Scientist: The target is ClpS, the bacterial ATP-dependent Clp protease adapter protein: MPDDTPTQRQEDDTEFESELPTVVAPKVALVFHDDPETPADFVLHLLERFCGQDETRAREIVRRLADKGQAVAGEFNQAVGRIKLGQVQEAARGKYPFRATLEPLD

The starting binder is a nanobody of 114 residues: DVQLQESGGGLVQAGGSLRLSCAASGSVTFGYISGWWRQAPGKEREFVARINFFGDTELADSVKGRFTISIDSAENTLALQMNRLKPEDTAVYYCFARSVDDYWGQGTQVTVSS

In silico complex, binder last:
């Protein structure tokens, strides 16, 4: 069967908001870390719901997470990154040992 | 071999109902994005219904109010309840599951006669 599944998300590539003026707010990477208990399907939902990733990008990120042990889930200014970190941690709280961190970009 | 298998297709009179079922096997689940697509002769495959992990559903305008999609996680099955069927619903119906990879069923024929 050919792959005619629609691609509908237009919210990818948040890394390139270059059409806005570059201002003082530092950029951070939200980094997801692999573990043996958190299901991949849950991580896919976190990426779409909180990190602005479309289905294609989310699947690429999950593959990288499994292959390398960690993957960048998104890049944000520091204030937004803190919000996103809190959101994904809260979604996993009490369910999975899922871990995410904020790392400086430079 | 077969990771998604549809059942429940067949011939039905207009106004009738059918329930399609899709069983997943192996490592395949309906844990991310799952749905039904259909293809009538000479037409492109078109979206019918989709459901995600949280139970949010989306239906094509042409089937809203008539079709209902659901997942039975305990049985690892996806269902499409089709009510008030019309001749234009005649098509091959395909089960679809997306996780890290995409999976399609072989398709089941639904034929609605007047």
């Amino acid at each position: 069967m050919p792959d005619d599944t629609p691609t509908q998300r237009q919210e990818d590539d948040t890394e390139f908001e270059s059409e806005l003026p570059t201002v003082v707010a530092p950029k951070v990477a939200l980094v997801f870390h692999d573990d043996p208990e958190t299901p991949a399907d849950f991580v896919l939902h976190l990426l779409e719901r909180f990190c602005g990733q479309d289905e294609t990008r989310a699947r690429e990120i999950v593959r990288r997470l499994a292959d390398k042990g960690q993957a960048v889930a998104g890049e944000f200014n520091q204030a937004v990154g803190r919000i996103k970190l809190g959101q994904v941690q809260e979604a996993a709280r009490g369910k999975y040992p899922f871990r995410a961190t904020l790392e400086p970009l430079d | 071999d077969v990771q998604l298998q549809e059942s429940g297709g067949g011939l039905v009179q207009a106004g009738g109902s059918l329930r399609l079922s899709c069983a997943a096997s192996g490592s395949v689940t309906f844990g991310y994005i799952s749905g039904w697509w259909r293809q009538a002769p000479g037409k492109e495959r078109e979206f019918v219904a989709r459901i995600n992990f949280f139970g949010d559903t989306e239906l094509a305008d042409s089937v809203k109010g008539r079709f209902t999609i659901s997942i039975d996680s305990a049985e690892n099955t996806l269902a499409l309840q089709m009510n008030r069927l019309k001749p234009e619903d005649t098509a091959v119906y395909y089960c679809f599951a997306r996780s890290v990879d995409d999976y399609w069923g072989q398709g089941t024929q639904v034929t609605v006669s007047s």

How does it sit on the target?

Colleague: It has no reliably predicted position. Every structure and binding effect we discuss is computed rather than measured. Residues are numbered sequentially along each chain, not by an antibody scheme, and the starting design is the current lead.

Scientist: What's the binding verdict on tryptophan in place of Phe54 and proline in place of Asp102 in the nanobody?

Colleague: Unfavorable: weaker predicted binding. The CDR2 loop gets a larger ring, while CDR3 trades a negative charge for a constrained backbone. Neither design settles on the target, so there are no contacts to explain the loss.

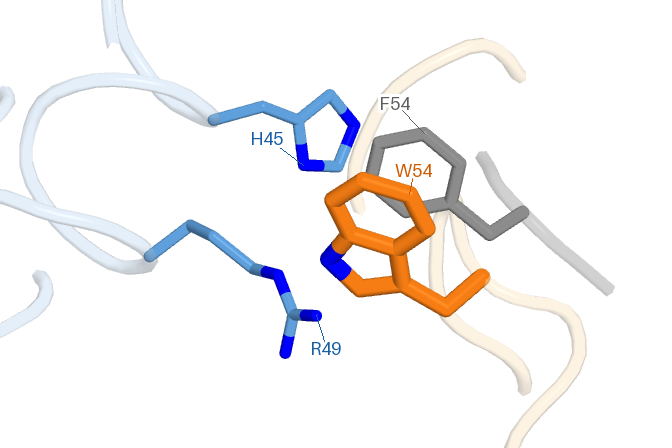
Tryptophan in place of binder Phe54, with the old side chain gray, the new one orange, and target His45 and Arg49 blue. Dashes in these pictures mark polar contacts in a single prediction; a bond that most other predictions lack is treated as absent in the text.

Scientist: With phenylalanine in place of Tyr32 and isoleucine in place of Arg98, does the binder attach better?

Colleague: No, it is predicted to attach less well. CDR1 loses a hydroxyl and CDR3 a positive charge, making both more hydrophobic. The placement stays uncertain, and I can't separate the two effects.

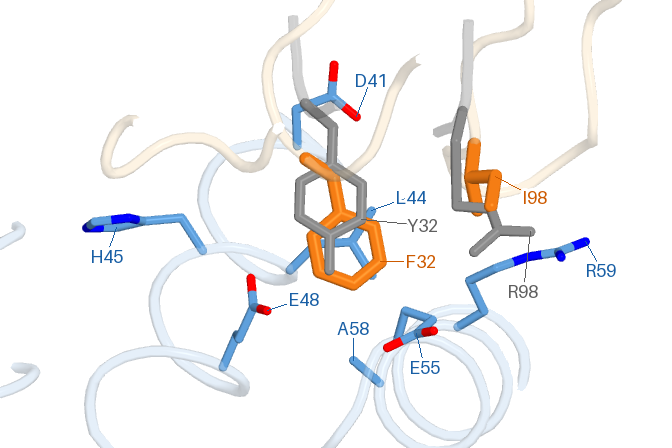
Phenylalanine in place of binder Tyr32 and isoleucine in place of Arg98, with target residues including Glu48, Glu55 and Arg59.

Scientist: Will tryptophan in place of Gly31 and asparagine in place of Asp102 let it engage the target more strongly?

Colleague: No, less strongly, by the prediction. A flexible CDR1 glycine becomes bulky, and a CDR3 acid becomes a neutral amide. Without a dependable pose, the cause remains open.

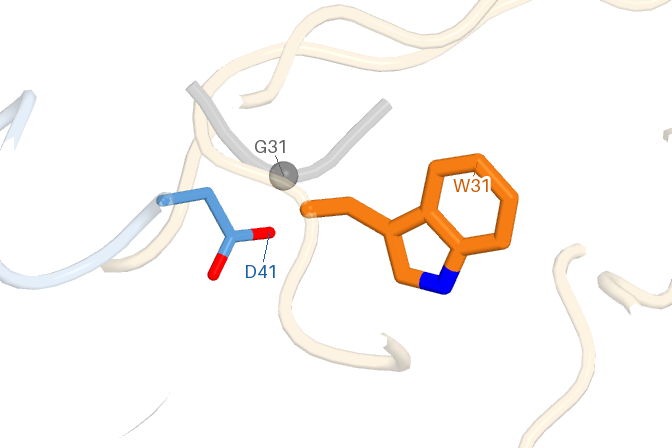
Tryptophan in place of binder Gly31, with target Asp41.

Scientist: What's the verdict on arginine in place of Phe54, glutamate in place of Asp56 and asparagine in place of Ser99?

Colleague: Unfavorable: weaker modelled binding. CDR2 gains a positive charge and a longer acid, and CDR3 a larger polar group, but no clear binding position emerges.

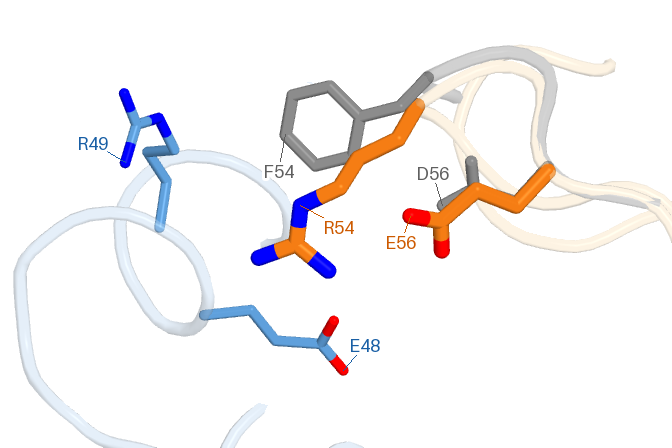
Arginine in place of binder Phe54 and glutamate in place of Asp56, with target Glu48 and Arg49 and the old binder overlaid on the new pose.

Scientist: Does it attach better with histidine in place of Tyr32, tyrosine in place of Phe54 and asparagine in place of Asp56?

Colleague: No, it is expected to attach less well. Both ring positions stay aromatic and CDR2 loses an acid, again with no trustworthy contacts to interpret. The starting design remains the current lead.

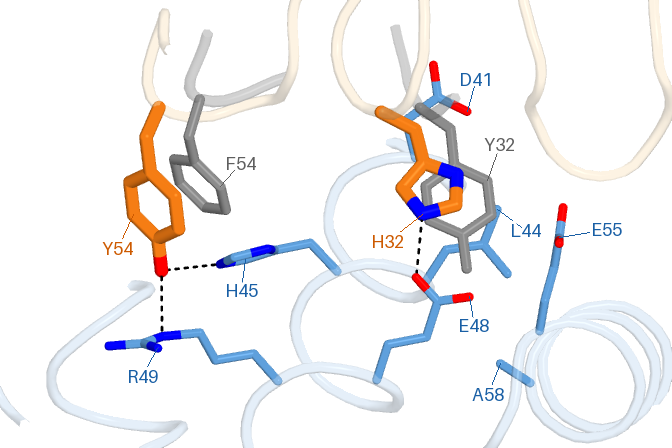
Histidine in place of binder Tyr32 and tyrosine in place of Phe54, with target residues including His45, Glu48 and Arg49.

Scientist: Will arginine in place of Asn52, tryptophan in place of Phe53 and glutamate in place of Asp101 let it engage more strongly?

Colleague: Yes, more strongly in the prediction, which now gives a defined pose on a helical part of the target. In CDR2, Arg52 forms a salt bridge with target Glu48, and Trp53 lies against target His45, Glu48 and Arg49. In CDR3, Glu101 pairs with target Arg63. Long charged side chains and a broad ring plausibly suit this charged surface, though none can take the credit alone. All three carry forward in the current lead.

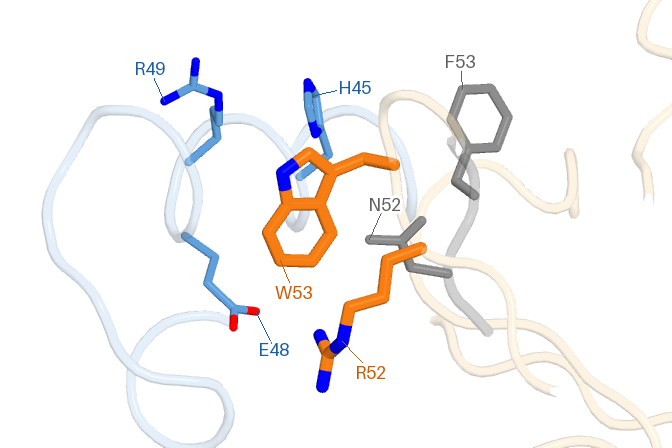
Tryptophan in place of binder Phe53 and arginine in place of Asn52, with target His45, Glu48 and Arg49.

Scientist: What's the verdict on phenylalanine in place of Ser99?

Colleague: Unfavorable: much weaker predicted binding. The CDR3 serine only grazes target Ala40, Asp41, Leu44 and Arg59, and with phenylalanine the pose becomes uncertain. There may be too little room for a rigid aromatic ring.

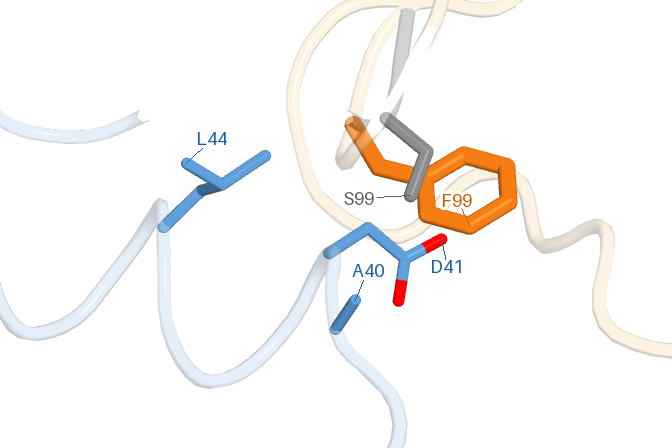
Phenylalanine in place of binder Ser99, overlaid on the earlier pose, with target Ala40, Asp41 and Leu44.

Scientist: Could you say whether it attaches better with tyrosine in place of Arg52?

Colleague: No, it is modelled to attach less well. The CDR2 arginine pairs with target Glu48, whereas the tyrosine design has no settled position. Losing the positive charge is a likely reason, since a neutral ring cannot make that salt bridge.

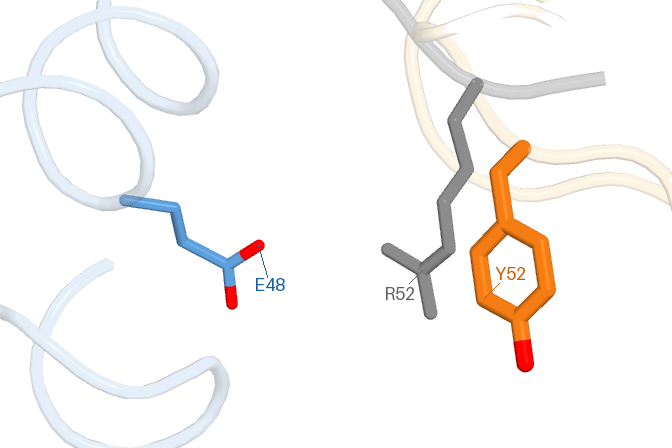
Tyrosine in place of binder Arg52, with target Glu48.

Scientist: Will methionine in place of Phe30, lysine in place of Arg52 and glutamine in place of Arg98 strengthen engagement?

Colleague: No, the computed engagement is weaker. In the current lead, the backbone of CDR1's Phe30 hydrogen-bonds to target Asp41, and Arg52 pairs with target Glu48. Binder Arg98 rests against target Glu55 in a salt bridge, though near the target's like-charged Arg59. The new design can't be placed reliably. Lysine keeps the charge with less reach, and glutamine drops it, but any of the three could be responsible.

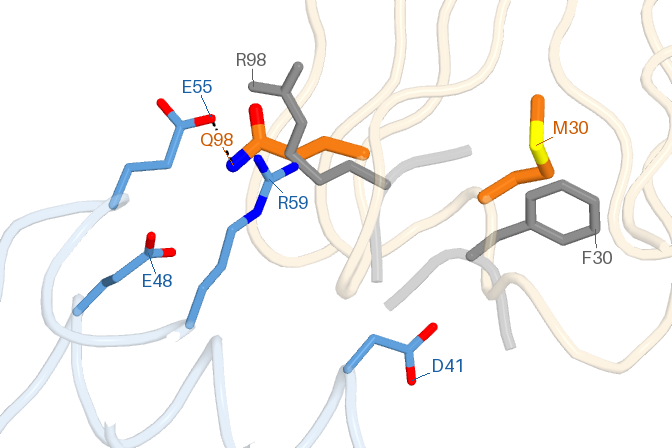
Glutamine in place of binder Arg98 and methionine in place of Phe30, with target Asp41, Glu48, Glu55 and Arg59.

Scientist: What's the verdict on threonine in place of Ile33 and isoleucine in place of Ser99?

Colleague: Favorable: much stronger predicted binding. In CDR1, Ile33 has no consistent contact, while threonine hydrogen-bonds to target Glu55. In CDR3, isoleucine replaces serine's light touch with packing against target Asp41 and a backbone hydrogen bond to target Arg59.

Neighbors shift too. Binder Gly31 gains a backbone hydrogen bond to target His45, Tyr32 trades packing on target Asp41 for Glu55 and Arg59, and binder Phe54 leaves target His45. The loops seem to seat more snugly, though I can't divide the credit. Both substitutions join the current lead.

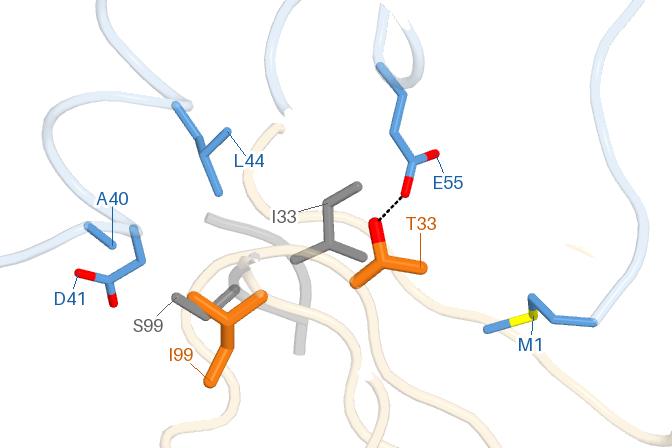
Isoleucine in place of binder Ser99 and threonine in place of Ile33, with target residues including Asp41, Leu44 and Glu55.

Scientist: Does it attach better with valine in place of Tyr32?

Colleague: No, it is predicted to attach far less well. This CDR1 tyrosine nestles among target Leu44, His45, Glu48, Glu55 and Arg59, and hydrogen-bonds to Glu48. Valine has neither the ring nor the hydroxyl, which probably explains why the defined pose disappears.

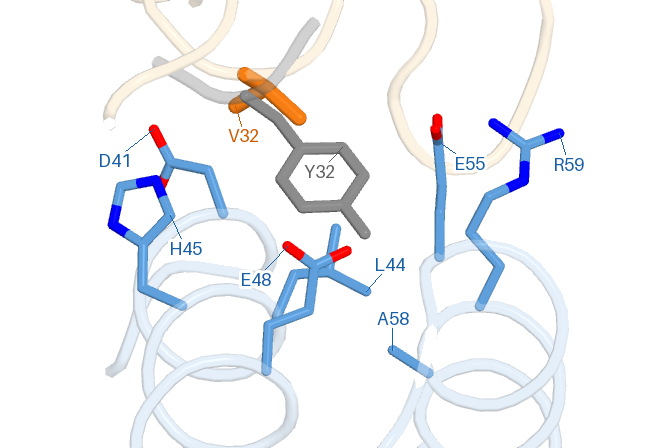
Valine in place of binder Tyr32, overlaid on the earlier pose, with target residues including Leu44, Glu48 and Arg59.

Scientist: Will tyrosine in place of Ile99 let it engage more strongly?

Colleague: No, far less strongly in the model. Isoleucine's contacts with target Asp41 and Arg59 give way to an uncertain placement. Taken with phenylalanine earlier, this suggests the position accepts a branched aliphatic side chain but not an aromatic one.

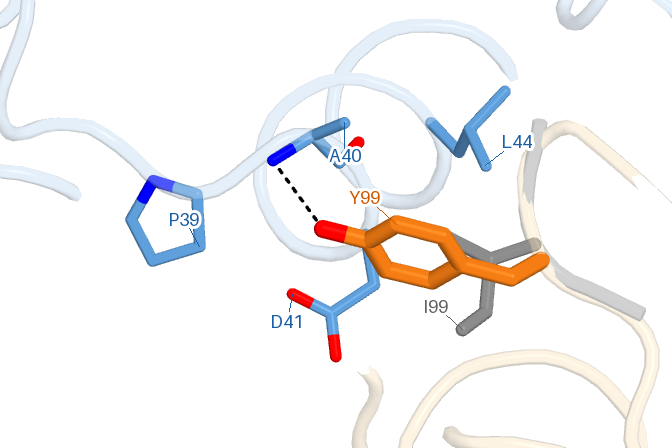
Tyrosine in place of binder Ile99, with target Pro39, Ala40, Asp41 and Leu44.

Scientist: What's the verdict on serine in place of Thr33?

Colleague: Unfavorable: much weaker computed binding. Threonine's hydrogen bond to target Glu55 dwindles to a glancing contact. Binder Tyr32 also loses its packing on target Arg59, although Phe54 picks up target Arg49. Serine keeps the hydroxyl, so threonine's methyl group may be what holds it in a useful orientation.

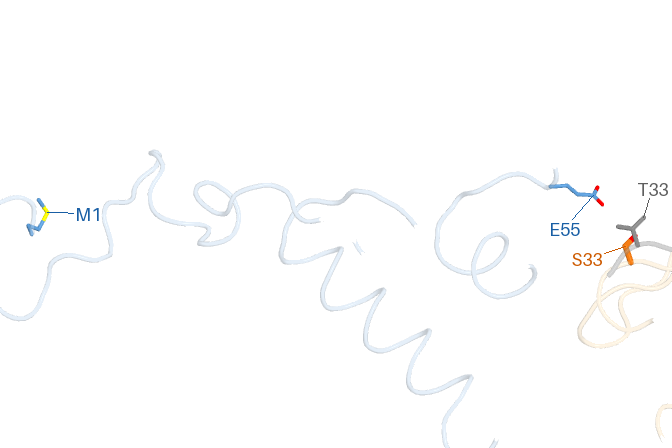
Serine in place of binder Thr33, with target Met1 and Glu55.

Scientist: With asparagine in place of Arg52 and glutamate in place of Phe96, does it attach better?

Colleague: No, it is expected to attach far less well, with no clear pose. Arg52 now bridges to both target Glu48 and Glu55, which a short neutral amide cannot match. Phe96, in CDR3, has no regular target contact, but a charge there might disturb the nanobody itself. Either could contribute.

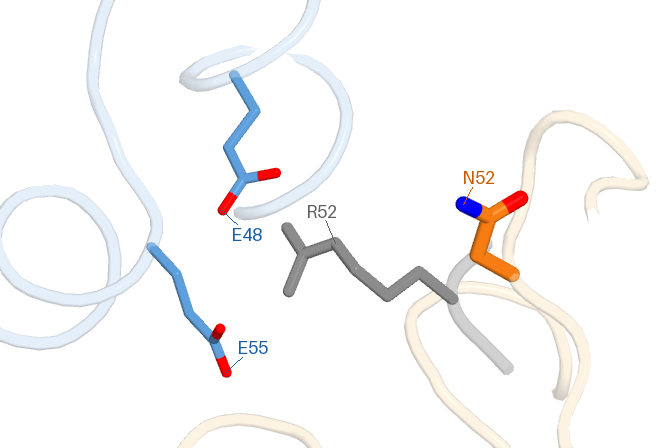
Asparagine in place of binder Arg52, with target Glu48 and Glu55.

Scientist: Will glutamate in place of Val100 let it engage more strongly?

Colleague: No, predicted engagement is far weaker. This CDR3 valine sits against target Val62 and Arg63, while its backbone hydrogen-bonds to target Arg59 and Arg63. With glutamate, the placement is unreliable. Despite the nearby arginines, the spot appears to favor compact nonpolar packing over another charge.

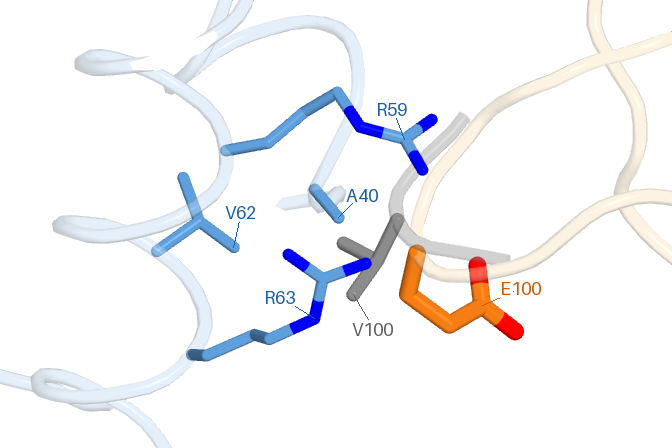
Glutamate in place of binder Val100, overlaid on the earlier pose, with target Ala40, Arg59, Val62 and Arg63.

Scientist: What's the verdict on aspartate in place of Phe54?

Colleague: Favorable: much stronger modelled binding. Neither residue at this CDR2 position keeps a steady target contact, and binder Thr29 loses a hydrogen bond to target Asp41, so the contacts don't explain the gain. Asp54 carries forward in the current lead.

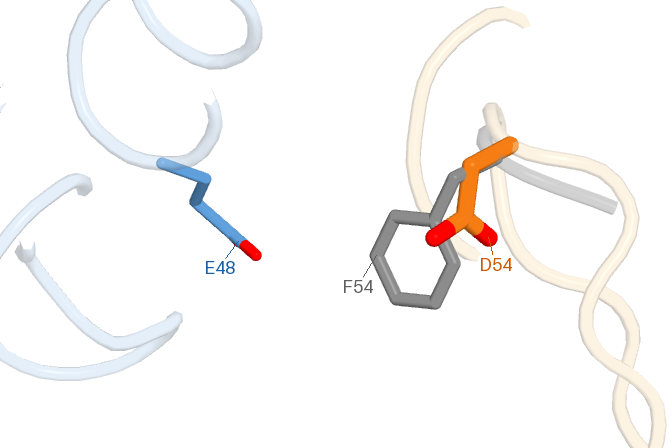
Aspartate in place of binder Phe54, with target Glu48.

Scientist: Does it attach better with lysine in place of Arg98, glutamine in place of Ile99 and threonine in place of Val100?

Colleague: No, far less well, according to the prediction. In the current lead, this CDR3 stretch forms a salt bridge with target Glu55 and lies against target Asp41, Arg59, Val62 and Arg63. The new design has no dependable pose. Making two nonpolar side chains polar may spoil the packing, but the lysine could matter too.

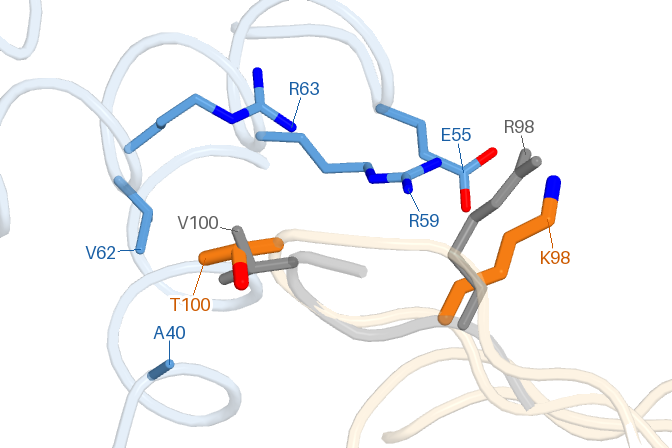
Threonine in place of binder Val100 and lysine in place of Arg98, with target residues including Glu55, Arg59 and Val62.

Scientist: Will alanine in place of Gly31, serine in place of Tyr32 and isoleucine in place of Arg52 let it engage more strongly?

Colleague: No, computed engagement is far weaker, and the position becomes uncertain. The design gives up the tyrosine ring and the arginine that pairs with target Glu48 and Glu55. Alanine might also hinder the backbone bond from position 31 to target His45. Earlier single substitutions at 32 and 52 fit this loss, but alanine's share is unknown.

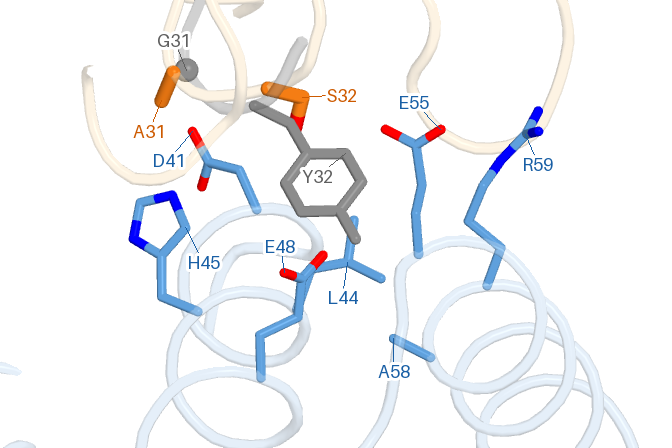
Serine in place of binder Tyr32 and alanine in place of Gly31, overlaid on the earlier pose, with target residues including His45, Glu48 and Glu55.

Scientist: Which design is best overall?

Colleague: The one carrying Thr33, Arg52, Trp53, Asp54, Ile99 and Glu101. It has a confidently modelled interface and far stronger predicted binding than the start. Its sequence is: DVQLQESGGGLVQAGGSLRLSCAASGSVTFGYTSGWWRQAPGKEREFVARIRWDGDTELADSVKGRFTISIDSAENTLALQMNRLKPEDTAVYYCFARIVEDYWGQGTQVTVSS

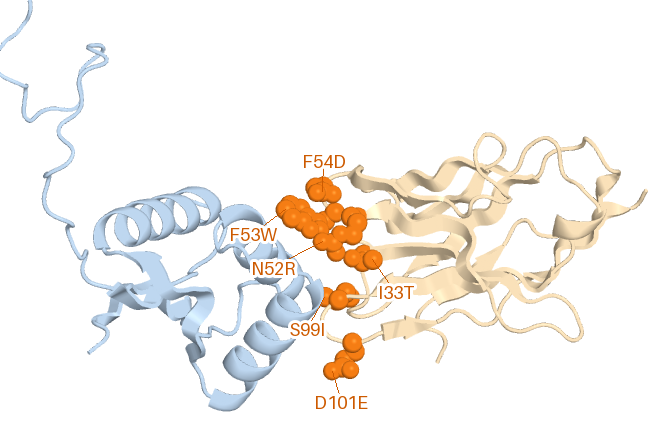
The whole final complex, with the target pale blue, the binder pale orange, and side chains that differ from the start as orange spheres.

Scientist: So what does this target want from a binder?

Colleague: The predictions favor matching both charges on its helical face. Target Glu48 and Glu55 pair with binder Arg52, and Glu55 also with binder Arg98. Target Arg63 and Arg59 take the binder's acids Glu101 and Asp102, respectively.

Around those pairs, they favor well-fitted shapes. CDR1 offers Gly31's backbone to target His45, a tyrosine at 32 that packs widely and hydrogen-bonds to target Glu48, and a threonine at 33 for target Glu55. CDR2 lays the broad ring of Trp53 on target His45 and Arg49. CDR3 uses branched nonpolar side chains at 99 and 100, with both backbones bonded to target Arg59. Aspartate is favored over phenylalanine at 54, for no evident contact reason.

The predictions argue against aromatic rings at binder position 99, glutamate at 100, shrinking Tyr32 or Thr33, and removing the positive charge at 52.